Fitting a nanobody to a charged site on guanylate kinase

The site considered here, on a bacterial guanylate kinase, is rich in arginine and offers little nonpolar surface. A binder must repay the cost of stripping water from charged groups while finding places to pack between them.

Target sequence: MPENPSSLFIVLAGPAGSGKSTLCDRMVAEDPSFSRVVTTTTRPPRPGEVHGVHYHFFSPDEFERRVAAGEFLEWAQVHGKDRGRQYGTLAASVLDPIKAGRNLIMSVDVQGVESFRRAAQTNPLLARHMATVFIVVDHERLVARMRERAQDNEAEIAGRMKTAERELREAHKFDYRIQSRTRDEDFAALQAIIAQVRAKRG

Starting nanobody sequence: QVQLVESGGGLVQAGGSLRLSCAASGFFIHDQYNAWYRQAPGKEREWVAAILSYGGTTKYADSVKGRFTISRDNAKNTVYLQMNSLKPEDTAVYYCYVDRGEDYWGQGTQVTVSA

Co-folded model of the target and the binder:
């Protein structure tokens, strides 16, 4: 299939509480040309989940076979868990929709983004279509969001803030950054980035 | 520490309504598979409703479709089950469930629907 140079794979990252998943959901809901990436897991489907729609549900043997075959762009096992708790993103789950002219968006942690960057070093199609976006949230705003949502004690908030601050130090590695304001402003910023990427590559 | 705490159960007459809440602490509920299950005396635990982990799509067991509504309030980190047109068959202990790489269950809240 001919490559569509305007097709995008947008990878959103940001600390817990940044709203990255909300932005991802909104983009898919408001732009029919965007789809979420269907990732892969070894856990069994929960009621209401459908293979190929919500996840690709693989046996642990099949997952591990495909890991060994280099078919994943990124993968991980949930720490301290058995083989039934593995997650990953198949290369085909990104590249096949891109080749078909679709746009993709997903939210991931900074470790997953690093795996995508490594894959892009040896995959020109991925490198041409991928754009990474980091959502920057100031300290005070992030603390306020954590208090409102979880109602955790101060020690729990402090621990999560240490993790968030580590993640915020990764912002410089991303192609684009959004300084988080309101949900509407953040979405407008994402749309502006998409337009900018398309103009640059077009 | 992850905790799920259900509330809102009680005794209600058939045809009535009840709203269950499940407050989560130690993690954010957005982007997680959130569900309600129930277990009647002498029966196996059965799935009732879910909000799927991606896209926020809601799904329901056939026995409750059209009568029950699952929702979540991310600001309060809480999942709800609005139960309308209750029937004696809905009598059960209702459990909140979250899949965030592990299975997390609440301790349950009793719902009793009298004829």
């Amino acid at each position: 299939m001919p490559e569509n140079p305007s097709s995008l794979f947008i990878v959103l990252a940001g600390p817990a509480g940044s709203g990255k998943s909300t932005l991802c959901d909104r983009m898919v809901a408001e732009d029919p040309s965007f789809s979420r990436v269907v990732t892969t897991t070894t856990r069994p489907p929960r009621p209401g989940e459908v293979h190929g729609v919500h996840y690709h549900f693989f046996s642990p043997d099949e997952f591990e076979r495909r890991v060994a075959a280099g078919e994943f762009l990124e993968w991980a096992q949930v720490h301290g868990k058995d083989r039934g708790r593995q997650y990953g993103t198949l290369a085909a789950s990104v590249l096949d929709p891109i080749k078909a002219g679709r746009n993709l968006i997903m939210s991931v942690d900074v470790q997953g983004v690093e795996s995508f960057r490594r894959a892009a070093q040896t995959n020109p199609l991925l490198a041409r279509h991928m754009a990474t976006v980091f959502i920057v949230v100031d300290h005070e705003r992030l603390v306020a969001r954590m208090r409102e949502r979880a109602q955790d004690n101060e020690a729990e908030i402090a621990g999560r803030m240490k993790t968030a601050e580590r993640e915020l130090r990764e912002a410089h590695k991303f192609d684009y950054r959004i300084q988080s304001r309101t949900r509407d402003e953040d979405f407008a910023a994402l749309q502006a980035i998409i337009a900018q990427v398309r103009a640059k590559r077009g | 520490q992850v905790q799920l705490v259900e509330s809102g159960g009680g005794l209600v007459q058939a045809g009535g309504s009840l709203r269950l809440s499940c407050a989560a602490s130690g993690f954010f509920i957005h982007d997680q598979y959130n569900a309600w299950y129930r277990q009647a005396p002498g029966k196996e635990r059965e799935w009732v409703a879910a909000i799927l982990s991606y896209g926020g799509t809601t799904k329901y067991a056939d026995s409750v479709k059209g009568r029950f509504t699952i929702s979540r309030d991310n600001a309060k980190n809480t999942v709800y089950l609005q139960m309308n047109s209750l029937k004696p068959e809905d009598t059960a202990v209702y459990y909140c469930y979250v899949d965030r790489g592990e299975d997390y269950w609440g301790q349950g809240t009793q719902v009793t629907v009298s004829a």

All structures here are computed, and each effect reflects a model's rating of the interface, not a measurement. Residues are numbered sequentially along each chain, not by an antibody scheme. Every step edits the template, meaning the best nanobody so far.

The first step changes Gly101 to His in CDR3, where the glycine only grazes target Val78, Lys81, Arg85 and Tyr87. Predicted binding is improved. His101 packs against target Val78 and Tyr87, and its backbone hydrogen-bonds to Arg85, while binder His30 gains contact with target Ser21. The added side chain probably fills space that glycine leaves empty. His101 joins the template.

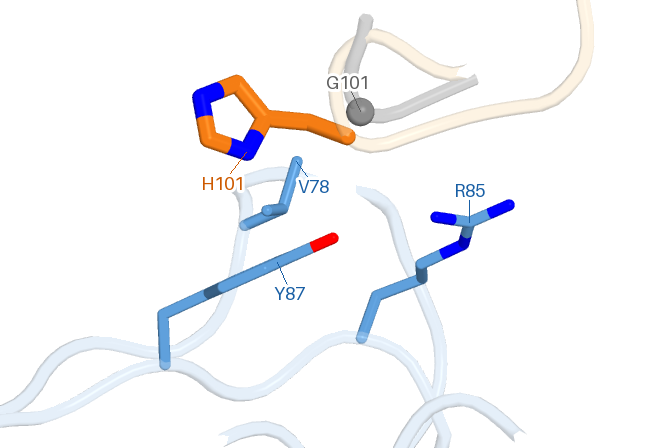
Gly101 to His beside target Val78, Arg85 and Tyr87, with the old residue gray, the new one orange and the target blue. Dashes in these pictures mark polar contacts in a single prediction; the text follows the consensus of the predictions, so the two can differ.

Next comes Tyr33 to Asp in CDR1. The tyrosine lies against target Arg46, Pro47 and Glu49 and hydrogen-bonds to the Pro47 backbone. The edit is predicted to impair binding severely, and the model cannot place the variant reliably. Aspartate might seem a natural partner for arginine, but it probably lacks the reach and surface of the ring, and target Glu49 may repel it. Tyr33 stays.

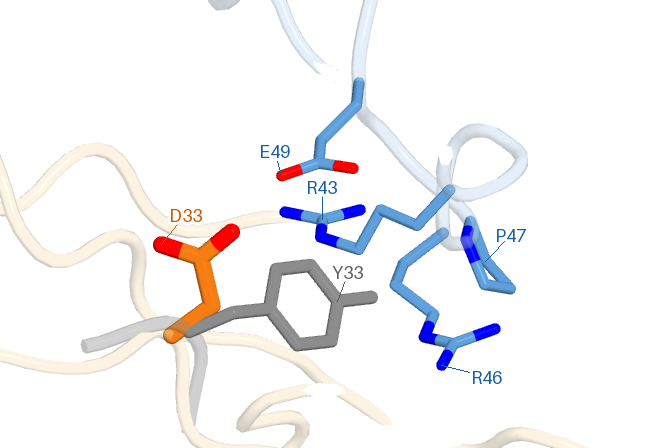
Tyr33 to Asp, overlaid on the template's pose, with target Arg43, Arg46, Pro47 and Glu49.

Also in CDR1, His30 to Asp replaces a ring that rests on target Ser21. This is predicted to strengthen binding. Asp30 forms a salt bridge with target Arg149, so the gain plausibly comes from trading a modest contact for a well-placed charge pair. The edit is carried forward.

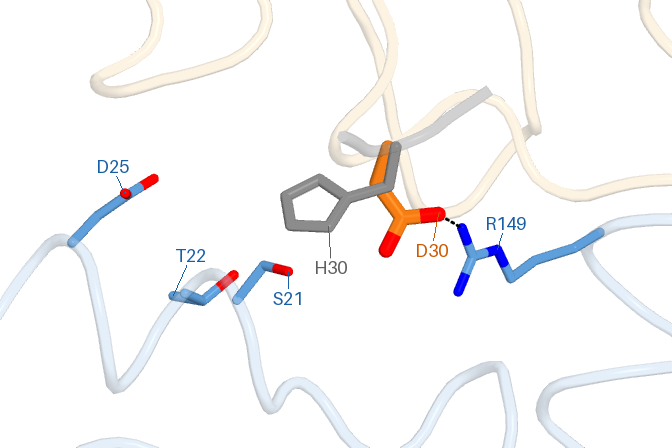
His30 to Asp near target Ser21, Thr22, Asp25 and Arg149.

The following step combines Gln32 to Lys and Asn34 to Met in CDR1 with Tyr54 to Pro in CDR2. The first two residues have no lasting target contact, while the tyrosine packs against target Arg36 and His54. Predicted binding is improved. Lys32 and Met34 also stay clear of the target, and Pro54 sits against target Arg36 and Tyr55. Binder Gly26, Phe28 and Leu52 gain contacts with target Ala150, Arg145 and Glu49, respectively, although binder Asp31 loses its bond to target Ser21. Proline may stiffen CDR2 in a useful shape, but the credit cannot be divided. All three edits enter the template.

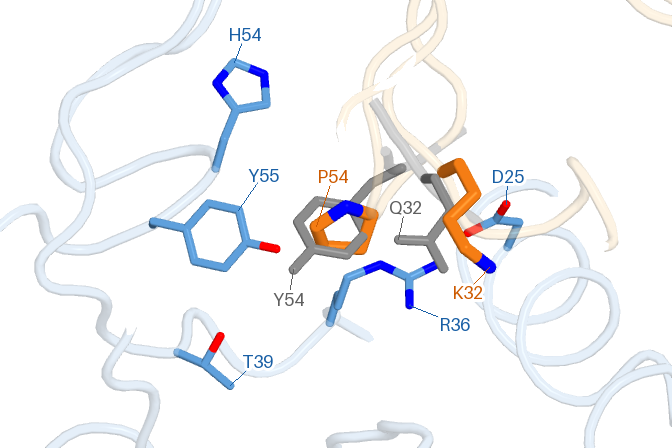
Tyr54 to Pro and Gln32 to Lys, with target Asp25, Arg36, His54 and Tyr55.

Now Tyr33 to Leu accompanies Pro54 to Lys and Gly55 to Leu. Tyr33 holds the target loop around Arg46, Pro54 meets target Arg36 and Tyr55, and the Gly55 backbone hydrogen-bonds to target Asp25. Predicted binding is sharply reduced, with no dependable placement. Leucine cannot supply the tyrosine's hydroxyl, lysine may be repelled by target Arg36, and replacing glycine may strain CDR2. Any of these could contribute, and the template stands.

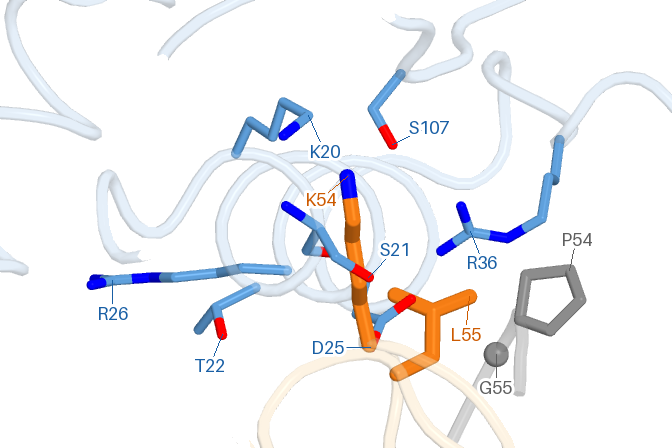
Pro54 to Lys and Gly55 to Leu, overlaid on the template's pose, near target Thr22, Asp25 and Arg36.

Within CDR1, the next edits are Gly26 to Ile, Phe27 to Glu and Asp30 to Glu. Gly26 shares a backbone hydrogen bond with target Ala150, Phe27 skims target Ala150 and Arg160, and Asp30 pairs with target Arg149. The set is predicted to weaken binding and is dropped. Ile26 and Glu27 make only faint contact, Glu30 bonds to target Ser21 instead of Arg149, and binder Phe28 loses target Arg145 and Met146. The loop appears to shift, so keeping the charge does not keep the salt bridge.

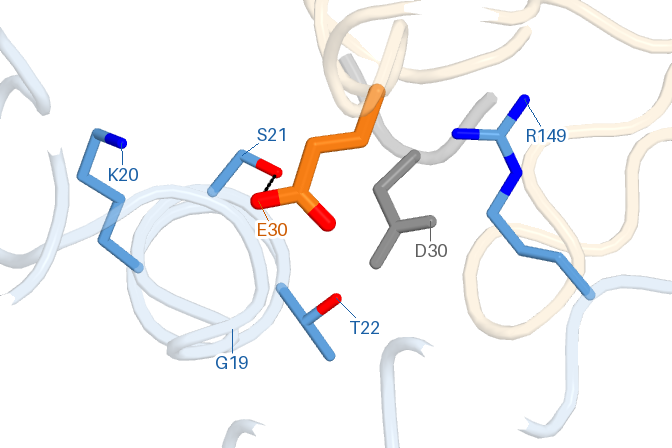
Asp30 to Glu near target Ser21, Thr22 and Arg149.

Asp31 to Thr, Gly56 to Asn and Tyr97 to Val involve all three CDRs. Asp31 and Gly56 merely brush target Ser21 and Asp25, respectively, whereas Tyr97 hydrogen-bonds to target Arg46. Predicted binding is greatly reduced. Thr31 and Asn56 remain marginal, Val97 makes no lasting contact, and binder Glu102 loses its salt bridge to target Lys81. The missing tyrosine bond is a likely contributor, though it is not tested alone. None of the edits is kept.

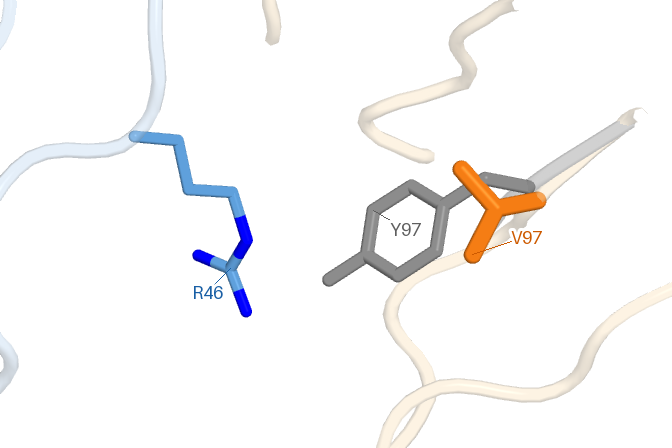
Tyr97 to Val beside target Arg46.

Lys59 to Tyr alters a CDR2 residue that lies against target Gly48. It is predicted to impair binding, so lysine remains. The ring touches both Pro47 and Gly48 of the target, but across the interface binder Gln1, Gly26 and Phe28 lose contacts with target Glu156, Ala150 and Arg145. The extra bulk may tilt the nanobody, making a local gain costly elsewhere.

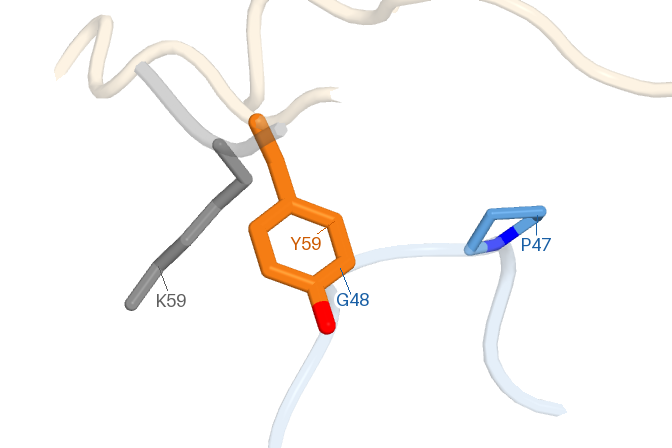
Lys59 to Tyr beside target Pro47 and Gly48.

Nearby in CDR2, Leu52 to Tyr changes a side chain nestled among target Gly48, Glu49 and His54. The edit is predicted to weaken binding greatly and is not adopted. Tyr52 retains only the His54 contact, and binder Pro54 parts from target Tyr55. A long, flat ring seems to fit this spot less well than branched leucine.

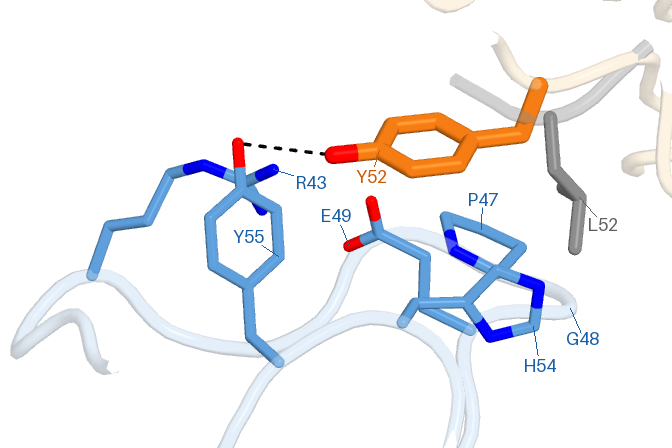
Leu52 to Tyr among target Gly48, Glu49, His54 and Tyr55.

Back in CDR3, His101 to Leu replaces a ring that now packs against target Val78. Predicted binding is essentially unchanged. Leu101 also packs on Val78 and makes a backbone hydrogen bond to target Lys81. Covering the valine therefore seems to matter more than the particular chemistry of histidine. The template keeps His101.

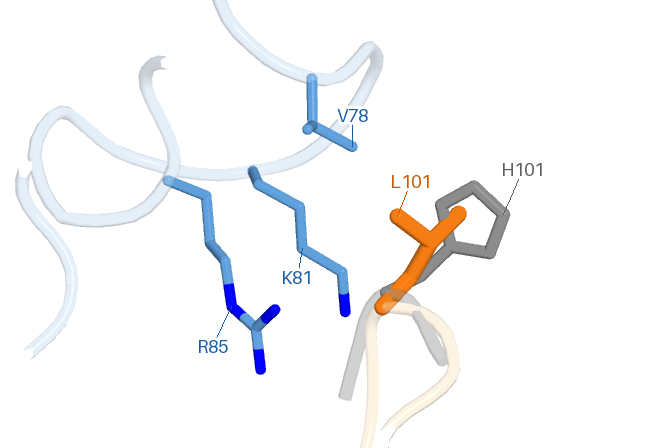
His101 to Leu near target Val78, Lys81 and Arg85.

Leu52 to Trp returns to the position held by target Gly48, Glu49 and His54. Predicted binding is strongly reduced, and leucine stays. Tryptophan keeps all three contacts, but binder Pro54 loses target Tyr55, Tyr97 loses its bond to target Arg46, and Asp99 loses its salt bridge to target Arg43. Like tyrosine, the larger ring probably pushes neighboring contacts apart.

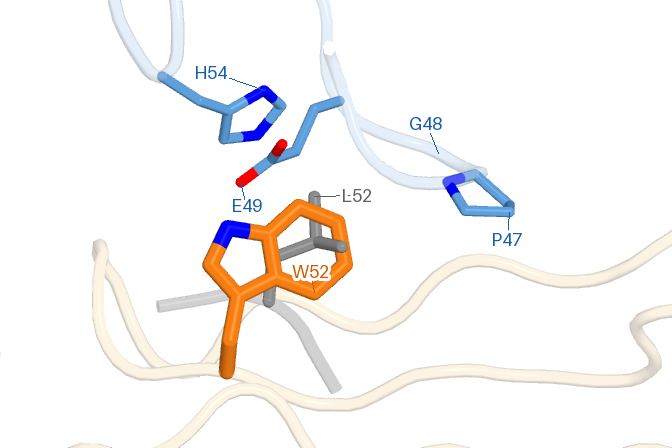
Leu52 to Trp among target Pro47, Gly48, Glu49 and His54.

Another step joins Asp30 to Glu, Pro54 to Asp and Gly56 to Ala. Asp30 pairs with target Arg149, Pro54 packs on target Arg36 and Tyr55, and Gly56 lightly touches target Asp25. The combination is predicted to impair binding heavily and is set aside. Glu30 again misses target Arg149, Asp54 only skirts target Asp25, and Ala56 has no lasting contact. Lost pairing and packing, perhaps with repulsion between the two aspartates, could explain the result.

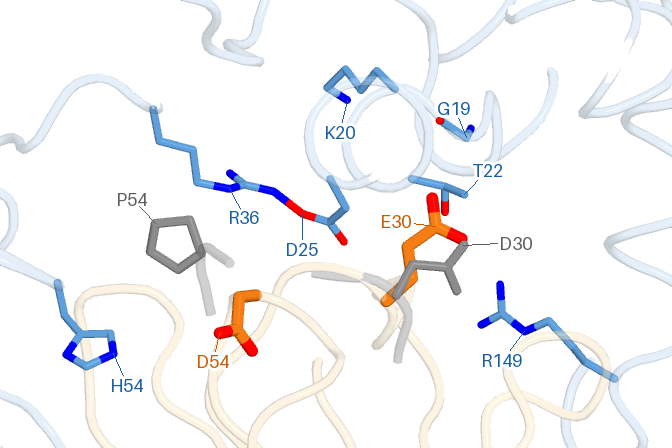
Asp30 to Glu and Pro54 to Asp, with target Thr22, Asp25, Arg36 and Arg149.

Asp30 to His and Pro54 to Tyr restore two starting residues, alongside Gly55 to Ser. The outgoing residues contact target Arg149, Arg36 and Tyr55, and Asp25, in that order. Predicted binding is drastically reduced, and no trustworthy complex emerges. Because His30 and Tyr54 coexist in earlier docked designs, suspicion falls partly on losing Gly55, whose backbone may need glycine's freedom. That remains an inference, and the template is retained.

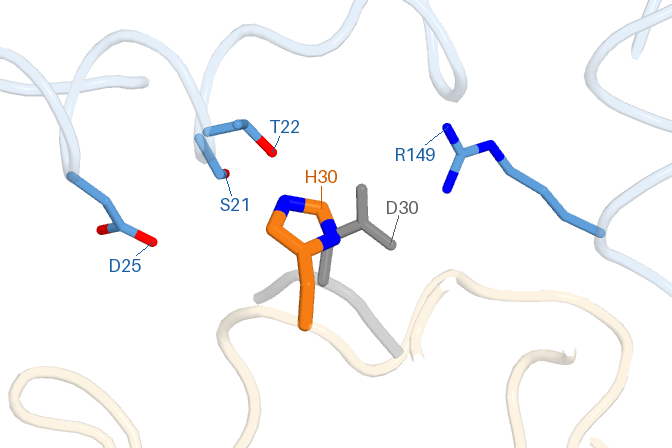
Asp30 to His with target Ser21, Thr22, Asp25 and Arg149.

Phe27 to Asp, Ser53 to Tyr and Asp99 to Tyr come next. Phe27 grazes target Ala150 and Arg160, Ser53 grazes target Glu49 and Tyr55, and Asp99 forms salt bridges with target Arg43, Arg46 and Arg85. The edits are predicted to weaken binding and are not kept. Asp27 remains peripheral, Tyr53 reaches target Ser21, and Tyr99 packs on target Arg43 and Arg46 while hydrogen-bonding to Tyr87. These contacts probably cannot replace a negative charge among three arginines, though the other edits may share responsibility.

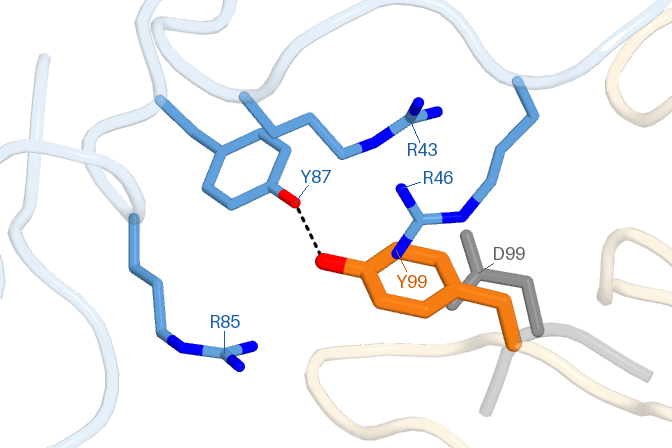
Asp99 to Tyr among target Arg43, Arg46, Arg85 and Tyr87.

Gly26 to Leu, Phe27 to Trp and Phe28 to Tyr enlarge three consecutive CDR1 residues. Gly26 bonds to the target Ala150 backbone, Phe27 makes little contact, and Phe28 sits among target Ala16, Gly17, Arg145, Met146 and Arg149. Predicted binding is much reduced. Leu26 meets target Glu156 and Trp27 stays marginal, while Tyr28 keeps only target Ala16 and Gly17. The combined bulk may keep the ring from seating fully. The template stands.

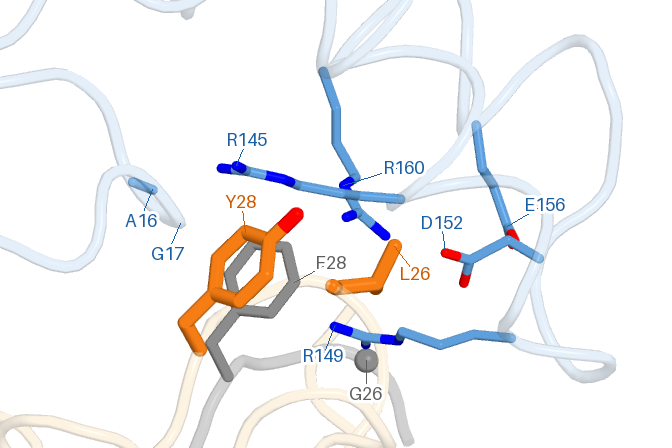
Phe28 to Tyr and Gly26 to Leu near target Ala16, Gly17, Arg145, Arg149 and Glu156.

The best design overall carries His30 to Asp, Gln32 to Lys, Asn34 to Met, Tyr54 to Pro and Gly101 to His. Its interface is modelled with confidence, and its predicted binding is greatly improved over the start.

Final nanobody sequence: QVQLVESGGGLVQAGGSLRLSCAASGFFIDDKYMAWYRQAPGKEREWVAAILSPGGTTKYADSVKGRFTISRDNAKNTVYLQMNSLKPEDTAVYYCYVDRHEDYWGQGTQVTVSA

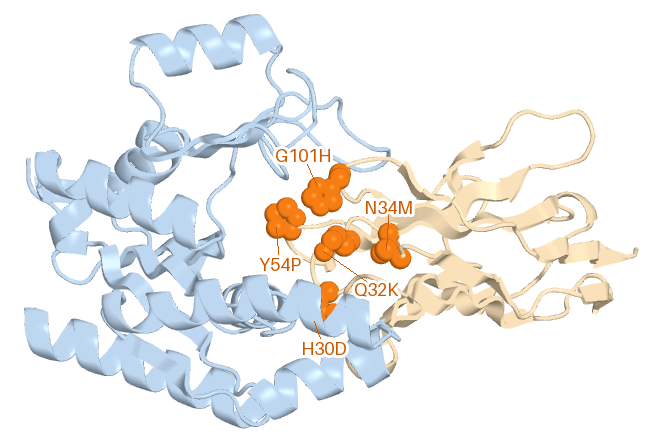
The final complex, with the target pale blue, the binder pale orange and side chains that differ from the start as orange spheres.

For this target, the predictions favor acids placed precisely against basic residues: binder Asp30 at target Arg149, Asp99 among target Arg43, Arg46 and Arg85, Asp103 at target Arg46, and Glu102 at target Lys81. Binder Tyr33 and Tyr97 add hydrogen bonds to the target loop around Arg46. Packing comes from binder Phe28 near target Met146, Leu52 and Pro54 in CDR2, and histidine or leucine at binder position 101 over target Val78.

The clearest edits to avoid are aspartate at binder position 33 and large aromatics at 52, with a smaller predicted penalty for tyrosine at 59. Evidence from combined edits is less certain, but it favors keeping binder Gly26 and Gly55 and not lengthening Asp30 to glutamate.